Antibody design against a bacterial ABM domain-containing protein

The site on this bacterial ABM domain-containing protein is a largely helical surface flanked by loops, where hydrocarbon side chains lie among charged and polar ones. A binder has to cover the greasy parts without stranding polar groups away from water. Structures and outcomes here are all computed, and none comes from an experiment.

Target sequence: MKTVVVRYQVKPEAASQNEELIRQVFVQLERERPAGLHYQVFRLQDGLGFLHVASSRGDGPQANPLTTLDAFRNFVANIKERCTEPPQTTLVQLIGKYDGLG

Starting antibody Fv: VH: EVQLVESGGGLVQPGGSLRLSCAASGLPNYFVIESWVRQAPGKGLEWVSVFWFASFTKNADSVKGRFTISRDNSKNTLYLQMNSLRAEDTAVYYCARDDLFDFRVVWGQGTTVTVSS VL: DIQMTQSPSSLSASVGDRVTITCRASQSIYTDRNWYQQKPGKAPKLLIYATSNRYSGVPSRFSGSGSGTDFTLTISSLQPEDFAIYYCQEIDFRNLKITFGPGTKVDIK

Modelled complex:
């Protein structure tokens, strides 16, 4: 399993559009429910930063189900125009997970 | 810095086959557009084949059914298998990589394919 | 059907001149639109990405702009090293297609 963290910042005038494009990705995910993906996106408190955390199984003909989604392709299509600078992508290793929300 | 190096070009007769290679330095990345672009002598740039996001391949109509793009992730190498070659396939073949999330765009220096009797 | 046009097909200009090259692209909104420079015997080099962003290391005399289906490359003060062929490009993320314009040859007198 591979986990990738992507962080970027968007132009102020693009922030609402960027969030809406991401919401459509999650609408499609909830409808199609592809296996082998854990995906979270956070809008940072400054309203301009975004953080994506994606985990997928890296051992098949499809490494990441996100790329099969029309909504994801819509999201990435203009990302260079929306960003103030290139995103930072980091491979990470899961050290621990606790899911105890009551 | 990522570098791309093409190889496998040469002189081949019509109807023959060649496999082009594009070796990449650096670590693999999944959110890339990897492509083959050719340029016939004195002509413009023509997109030939593309590997989208490590998931999808697509060929231009002019090479559909004859060319196949593929990748060997263990060697970080992109391939173009060219079958049933024709004189009009004579060109310099470039590989290119567009990294959508770091905005880097890299081209190789090209490899020459000549299809002639 | 996406067919990019590019004008002019060729031009000659003096050092210091302002040069403008225009492409007409598809109506699609899920696209990136780029400009490349190619010198004889060399691979293309990216100048402008996402319509108006200068690629790293590209001189400030190069700029891009556009709206709708039209986008332009401008060289504000032509230099002798700008002799090249210039190509526009469109990457269509919805239809999974890459298209190049036919090119503009710039000769410097």
């Amino acid at each position: 399993m591979k986990t990738v963290v992507v962080r970027y910042q968007v132009k102020p005038e693009a922030a609402s559009q960027n969030e809406e494009l991401i919401r459509q990705v999650f609408v499609q995910l909830e409808r199609e429910r592809p296996a082998g993906l854990h995906y979270q996106v956070f809008r940072l408190q400054d309203g301009l930063g975004f953080l994506h955390v994606a985990s997928s199984r890296g051992d098949g003909p499809q490494a990441n189900p996100l790329t099969t989604l029309d909504a994801f392709r819509n999201f990435v299509a203009n990302i260079k125009e929306r960003c103030t600078e290139p995103p930072q992508t980091t491979l990470v290793q899961l050290i621990g997970k606790y899911d105890g929300l009551g | 810095e990522v570098q791309l190096v093409e190889s496998g070009g040469g002189l081949v007769q019509p109807g023959g086959s060649l496999r082009l290679s594009c070796a990449a330095s650096g670590l693999p990345n999944y959110f890339v557009i990897e492509s083959w672009v050719r340029q016939a002598p004195g002509k413009g740039l023509e997109w030939v084949s593309v590997f989208w996001f490590a998931s999808f391949t697509k060929n231009a109509d002019s090479v559909k059914g004859r060319f196949t793009i593929s990748r060997d992730n263990s060697k970080n190498t992109l391939y173009l298998q060219m079958n049933s070659l024709r004189a009009e396939d004579t060109a310099v073949y470039y590989c290119a990589r567009d990294d959508l999330f770091d905005f880097r765009v890299v081209w190789g220096q090209g490899t020459t394919v000549t299809v002639s009797s | 059907d996406i067919q990019m046009t590019q004008s002019p097909s060729s031009l000659s200009a003096s050092v210091g001149d302002r040069v403008t090259i225009t492409c007409r692209a598809s109506q699609s909104i899920y696209t990136d639109r780029n400009w490349y420079q190619q010198k004889p015997g060399k691979a293309p080099k990216l100048l402008i990405y996402a319509t108006s962003n200068r690629y790293s290391g590209v001189p400030s005399r190069f700029s891009g702009s556009g709206s709708g289906t039209d986008f332009t490359l401008t060289i504000s003060s032509l230099q002798p090293e700008d002799f090249a062929i210039y190509y526009c490009q469109e990457i269509d993320f919805r239809n999974l297609k890459i298209t190049f314009g036919p090119g503009t040859k710039v000769d410097i007198k």

Binder residues carry H: for the heavy chain or L: for the light chain, and target residues have no prefix. Numbering is sequential along each chain. At the start, CDR-H1 and CDR-H2 lie around Thr67, CDR-H3 reaches from Val76 to Pro87, and the light chain runs along Arg73 to Glu81.

In the first step, the binder bearing H:F101Y/L:Y49R is predicted to engage the target less tightly than the starting design. H:Phe101 originally rests on Val76, Ile79 and Pro87, and framework residue L:Tyr49 on Lys80. The variant has no reliable pose. A hydroxyl on a hydrophobic patch or a positive charge beside Lys80 could each be costly.

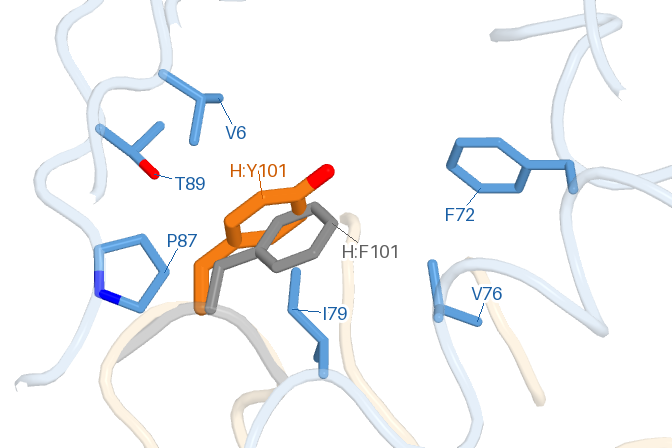
H:F101Y is laid onto the earlier pose near Val76, Ile79 and Pro87, with the old side chain gray, the new one orange and target residues blue. The close-ups each come from a single predicted structure, whose polar contacts are dashed; the text follows the consensus of the predictions, so the two can differ.

With H:F31W/H:S55T, predicted binding holds about steady, and the starting design stays. H:Phe31 lies against Thr67 and Phe72, while H:Ser55 hydrogen bonds to Thr67. The replacements preserve an aromatic ring and a hydroxyl, but the pose is too uncertain to show whether those contacts survive.

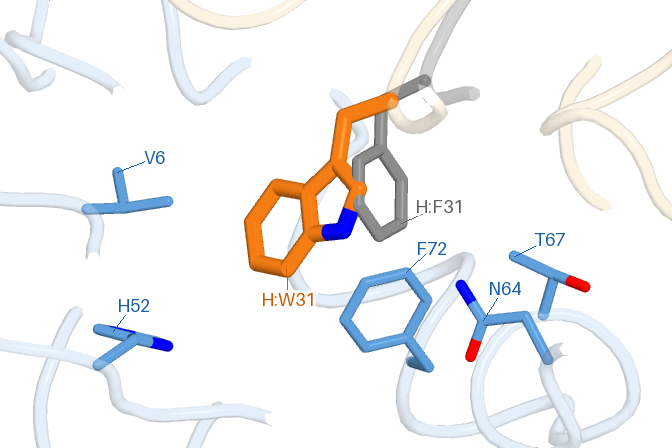
H:F31W is shown with Asn64, Thr67 and Phe72.

The binder carrying H:L100I/H:D102K far outperforms the starting design in predicted binding and becomes the best design so far. H:Leu100 only grazes Val76, Ile79 and Lys80, whereas isoleucine packs against Val76, perhaps because it branches closer to the backbone. Position H:102 reverses charge but stays marginal near Pro86, and H:Phe101 loses Pro87. These modest shifts do not fully explain so large a gain, and neither replacement can claim it alone.

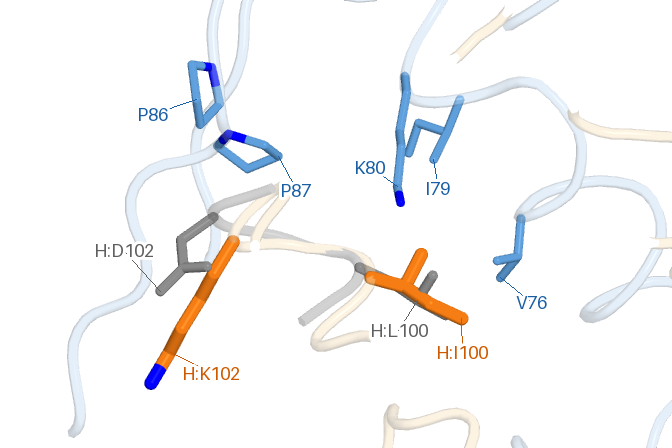
H:L100I/H:D102K is shown with Val76, Ile79, Lys80, Pro86 and Pro87.

The H:F103Y variant is the weaker binder in the prediction and is set aside. H:Phe103 sits against Lys80, Cys83, Pro86 and Pro87. Tyrosine keeps the lysine and proline contacts but loses Cys83, suggesting that this niche accommodates a plain ring better than one with a polar tip.

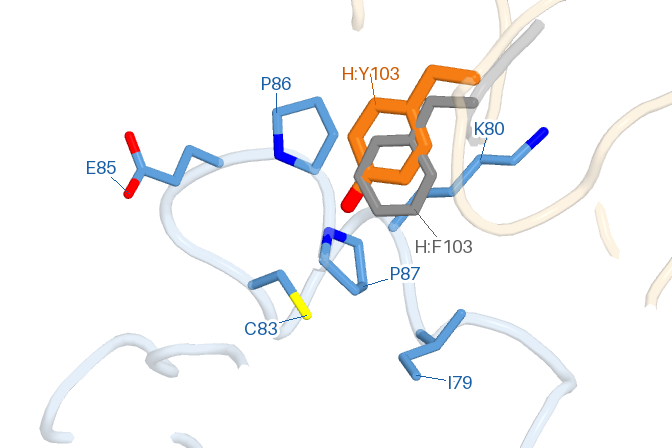
H:F103Y is shown with Lys80, Cys83, Pro86 and Pro87.

The binder bearing H:F101H/L:A50P is expected to engage the target far less tightly than the best design so far. H:Phe101 covers Val76 and Ile79, and L:Ala50 fits against Lys80 and Glu81. No dependable pose emerges for the variant. Histidine offers the hydrophobic patch a more polar ring, and proline may distort CDR-L2, so either could be responsible.

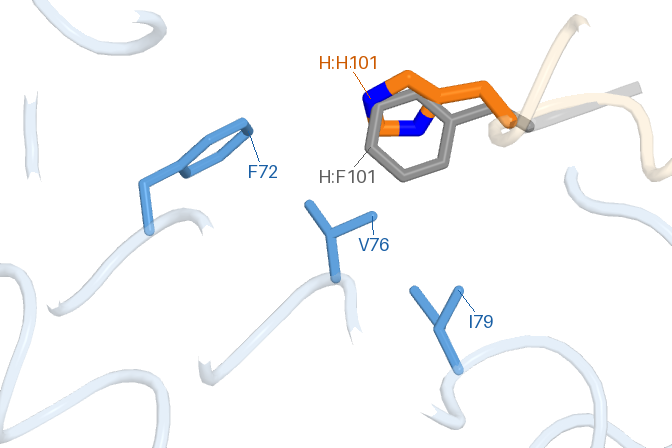
H:F101H is laid onto the earlier pose beside Phe72, Val76 and Ile79.

With H:I100L/L:T51A, predicted binding deteriorates. The restored leucine again only brushes Val76 and Lys80, and L:Ala51 loses threonine's faint touch on Glu81. Elsewhere, L:Arg94 gains a hydrogen bond to Asn74 while H:Asn73 leaves Pro61. The result fits a preference for isoleucine against Val76, although the light-chain replacement may contribute.

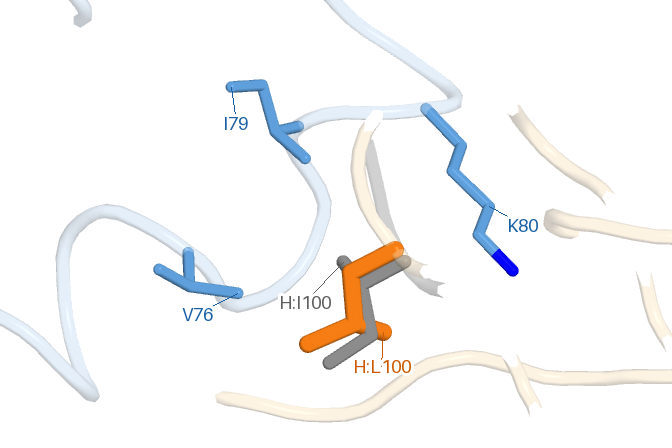
H:I100L is shown with Val76, Ile79 and Lys80.

The binder carrying H:D98R/H:F103N falls far short of the best design so far in predicted binding. The salt bridge from H:Asp98 to Lys80 disappears, as does the packing of H:Phe103. The antibody adopts a different pose, with the arginine just reaching Leu91 and the asparagine Lys2. Facing Lys80 with a like charge while removing the ring beside it plausibly dislodges CDR-H3.

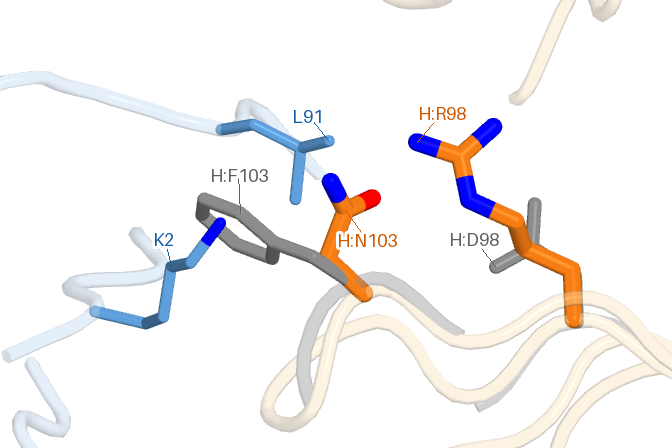
For H:D98R/H:F103N, the old binder is laid onto the new pose near Lys2 and Leu91.

The H:W52F variant is predicted to be the stronger binder and becomes the best design so far. The tryptophan has no consistent target contact, and phenylalanine only skims Arg73. However, H:Phe56 now packs against Arg73, and L:Arg94 forms a backbone hydrogen bond to it. The benefit seems indirect: a smaller ring may let its neighbors settle around the arginine.

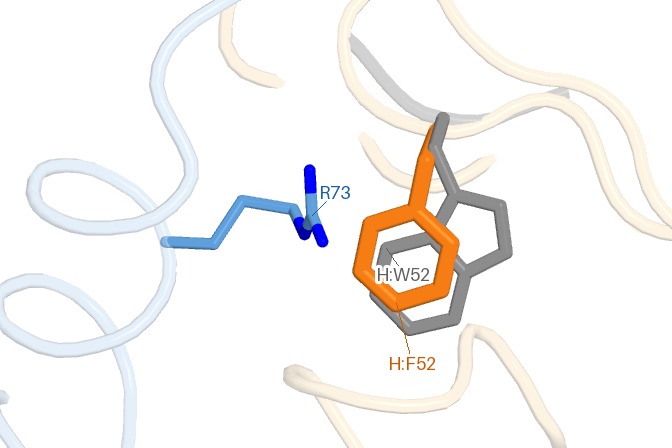
H:W52F is shown with Arg73.

The binder bearing H:I100T/H:K102N is modelled to engage the target less tightly than the best design so far. Threonine still packs on Val76, and asparagine, like lysine, hardly reaches Pro86. H:Phe31 gains Leu66 and H:Phe52 closes on Arg73, but H:Phe103 loses its packing on Glu85 and L:Arg94 its bond to Arg73. Threonine shares isoleucine's branching with less hydrocarbon, so it may cover Val76 less well, though the pairing leaves this unproven.

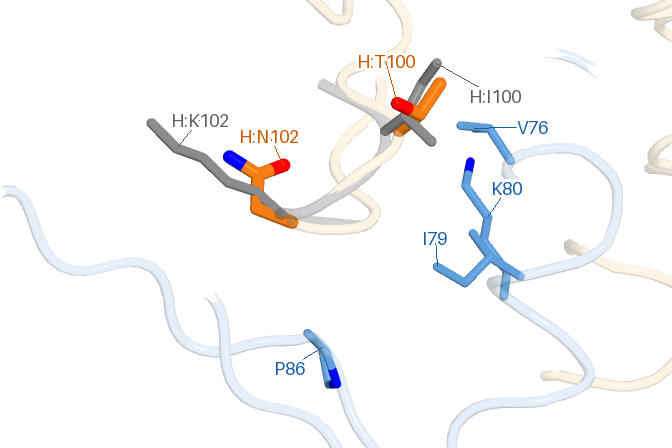
H:I100T/H:K102N is shown with Val76, Ile79, Lys80 and Pro86.

With H:K102Y, predicted binding holds about steady, and the lysine is retained. Tyrosine only brushes Pro86 and Thr89, while H:Phe31 gains Leu66 and L:Phe93 loses its packing on Arg73. Position H:102 appears peripheral, with no specific need for a positive charge.

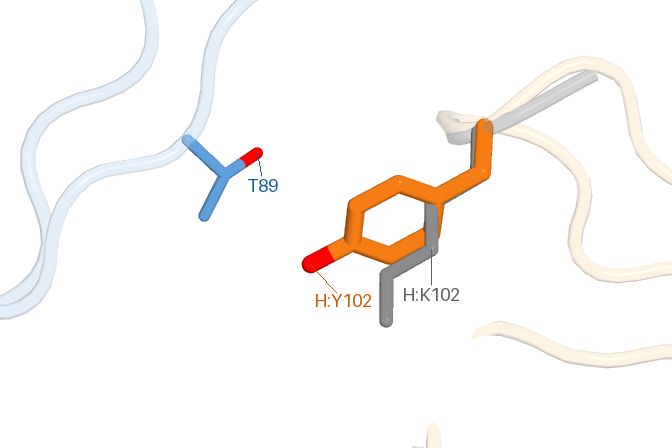
H:K102Y is shown with Thr89.

The binder carrying H:F103V underperforms the best design so far by a wide margin in predicted binding. Phenylalanine spans Lys80, Cys83, Glu85, Pro86 and Pro87, but valine holds only Pro86. A new backbone hydrogen bond from H:Asp99 to Lys80 does not make up the loss. Being hydrophobic is apparently insufficient here without the ring's reach and flat face.

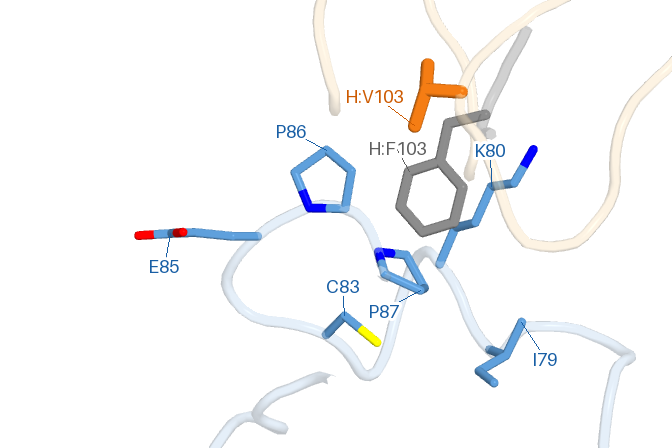
H:F103V is shown with Lys80, Cys83, Glu85, Pro86 and Pro87.

The H:F53D/H:D98Y variant is expected to be much the weaker binder. Beforehand, H:Phe53 lies across Thr67, Phe72, Arg73 and Val76, and H:Asp98 pairs with Lys80. The variant cannot be placed with confidence. It puts a carboxylate on a largely nonpolar patch and removes the lysine's charge partner, and either could account for the drop.

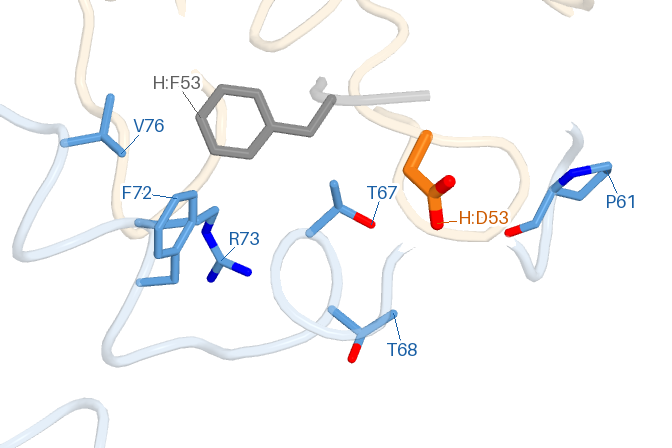
H:F53D is laid onto the earlier pose beside Thr67, Phe72, Arg73 and Val76.

The binder bearing L:D32N is predicted to engage the target less tightly than the best design so far. L:Asp32 hydrogen bonds to the backbone of Asn78, whereas asparagine only grazes Ala77 and Lys80. The bond from L:Arg94 to Arg73 also goes. Since the side chains are similar in size, the negative charge probably matters, as a stronger hydrogen bond acceptor or through attraction to nearby Lys80.

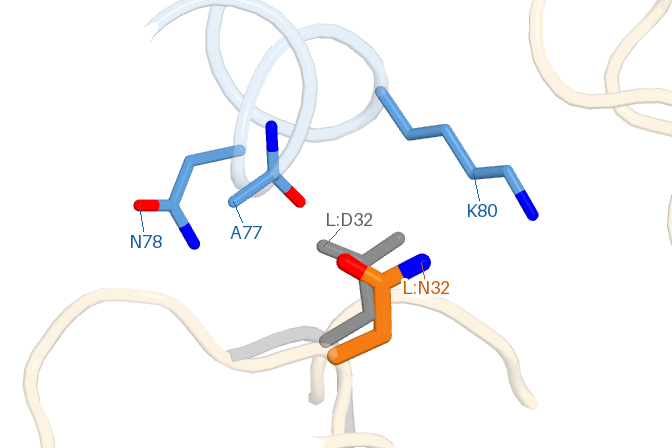
L:D32N is shown with Ala77, Asn78 and Lys80.

With H:F52G/H:F56S, predicted binding deteriorates. Glycine trades a light touch on Arg73 for one on Gln62, and serine gives up the packing of H:Phe56 on Thr68 and Arg73. H:Ala54 moves against Thr67 and Thr68, and H:Phe103 gains Ile79, but H:Ser55 loses Thr67 and L:Phe93 loses a backbone hydrogen bond to Arg73. Removing both rings seems to rearrange CDR-H2 at the expense of its polar contacts.

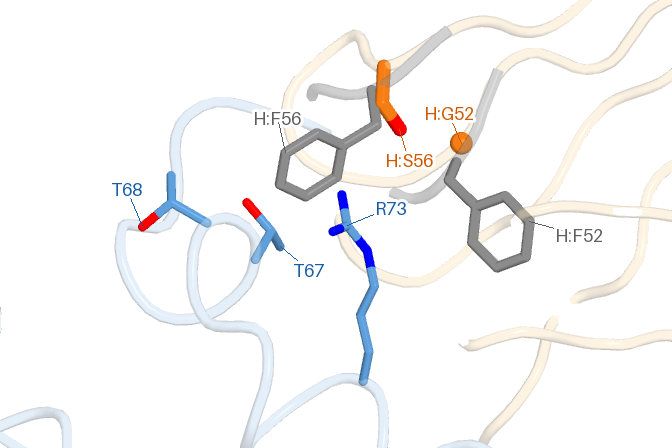
H:F52G/H:F56S is shown with Thr67, Thr68 and Arg73.

The binder carrying H:S55G falls far below the best design so far in predicted binding. Serine both hydrogen bonds to Thr67 and packs against it, while glycine merely skims Gln62. L:Arg94 again loses its bond to Arg73. The hydroxyl probably anchors the loop, and glycine's flexibility may add to the cost. That fits the earlier neutral result with threonine, although that variant was paired and its pose uncertain.

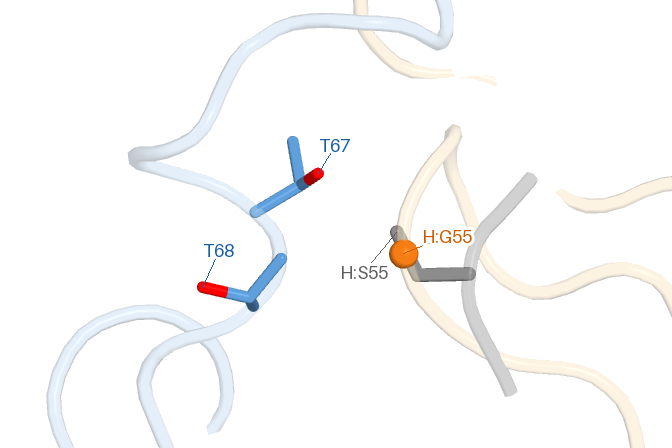
H:S55G is shown with Thr67 and Thr68.

The H:F53L/L:T31S variant is the stronger binder in the prediction and is carried forward. Leucine keeps Thr67, Arg73 and Val76 while releasing Phe72, and L:Ser31 preserves the backbone hydrogen bond to Asn78. H:Ser55 adds a bond to the Thr67 backbone and shifts its packing from Thr67 to Thr68, while L:Asp32 loses its bond to Asn78. Smaller side chains may let CDR-H2 seat more closely, but the two contributions cannot be separated.

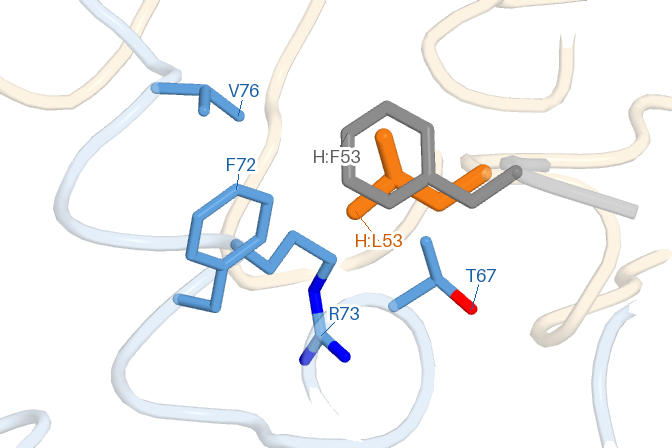
H:F53L is shown with Thr67, Phe72, Arg73 and Val76.

The best design overall combines H:W52F/H:F53L/H:L100I/H:D102K/L:T31S. Its modelled interface is confident, and it is predicted to bind far better than the start.

Final sequence: VH: EVQLVESGGGLVQPGGSLRLSCAASGLPNYFVIESWVRQAPGKGLEWVSVFFLASFTKNADSVKGRFTISRDNSKNTLYLQMNSLRAEDTAVYYCARDDIFKFRVVWGQGTTVTVSS VL: DIQMTQSPSSLSASVGDRVTITCRASQSIYSDRNWYQQKPGKAPKLLIYATSNRYSGVPSRFSGSGSGTDFTLTISSLQPEDFAIYYCQEIDFRNLKITFGPGTKVDIK

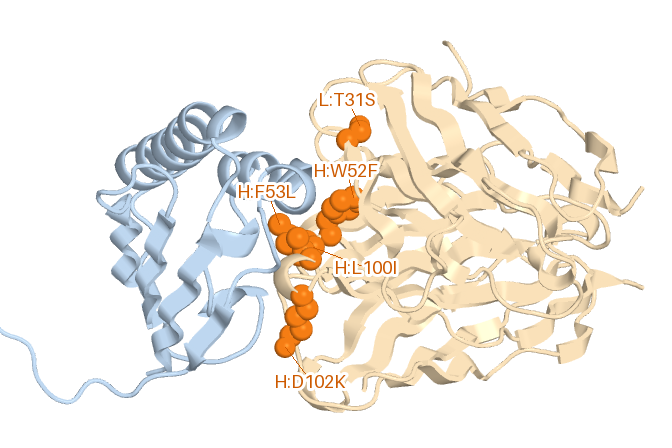
The whole final complex has the target pale blue and the binder pale orange, with side chains that differ from the start as orange spheres.

The predictions favor a binder that grips the target from Thr67 to Pro87 with fitted hydrophobic side chains and well-placed polar ones. The clearest preferences, each tested alone, are phenylalanine at H:103 against Lys80, Cys83 and the prolines, serine at H:55 for Thr67, phenylalanine over tryptophan at H:52 near Arg73, and aspartate over asparagine at L:32, even though its bond to Asn78 proves dispensable. Paired replacements suggest keeping aspartate at H:98 opposite Lys80, isoleucine at H:100 and phenylalanine at H:101 over Val76, leucine at H:53, and a ring at H:56 against Thr68 and Arg73. Position H:102 accepts lysine or tyrosine. The predictions discourage polar groups on the Val76 and Ile79 patch, positive charge facing Lys80, shrinking or hydroxylating H:Phe103, and glycine at H:55.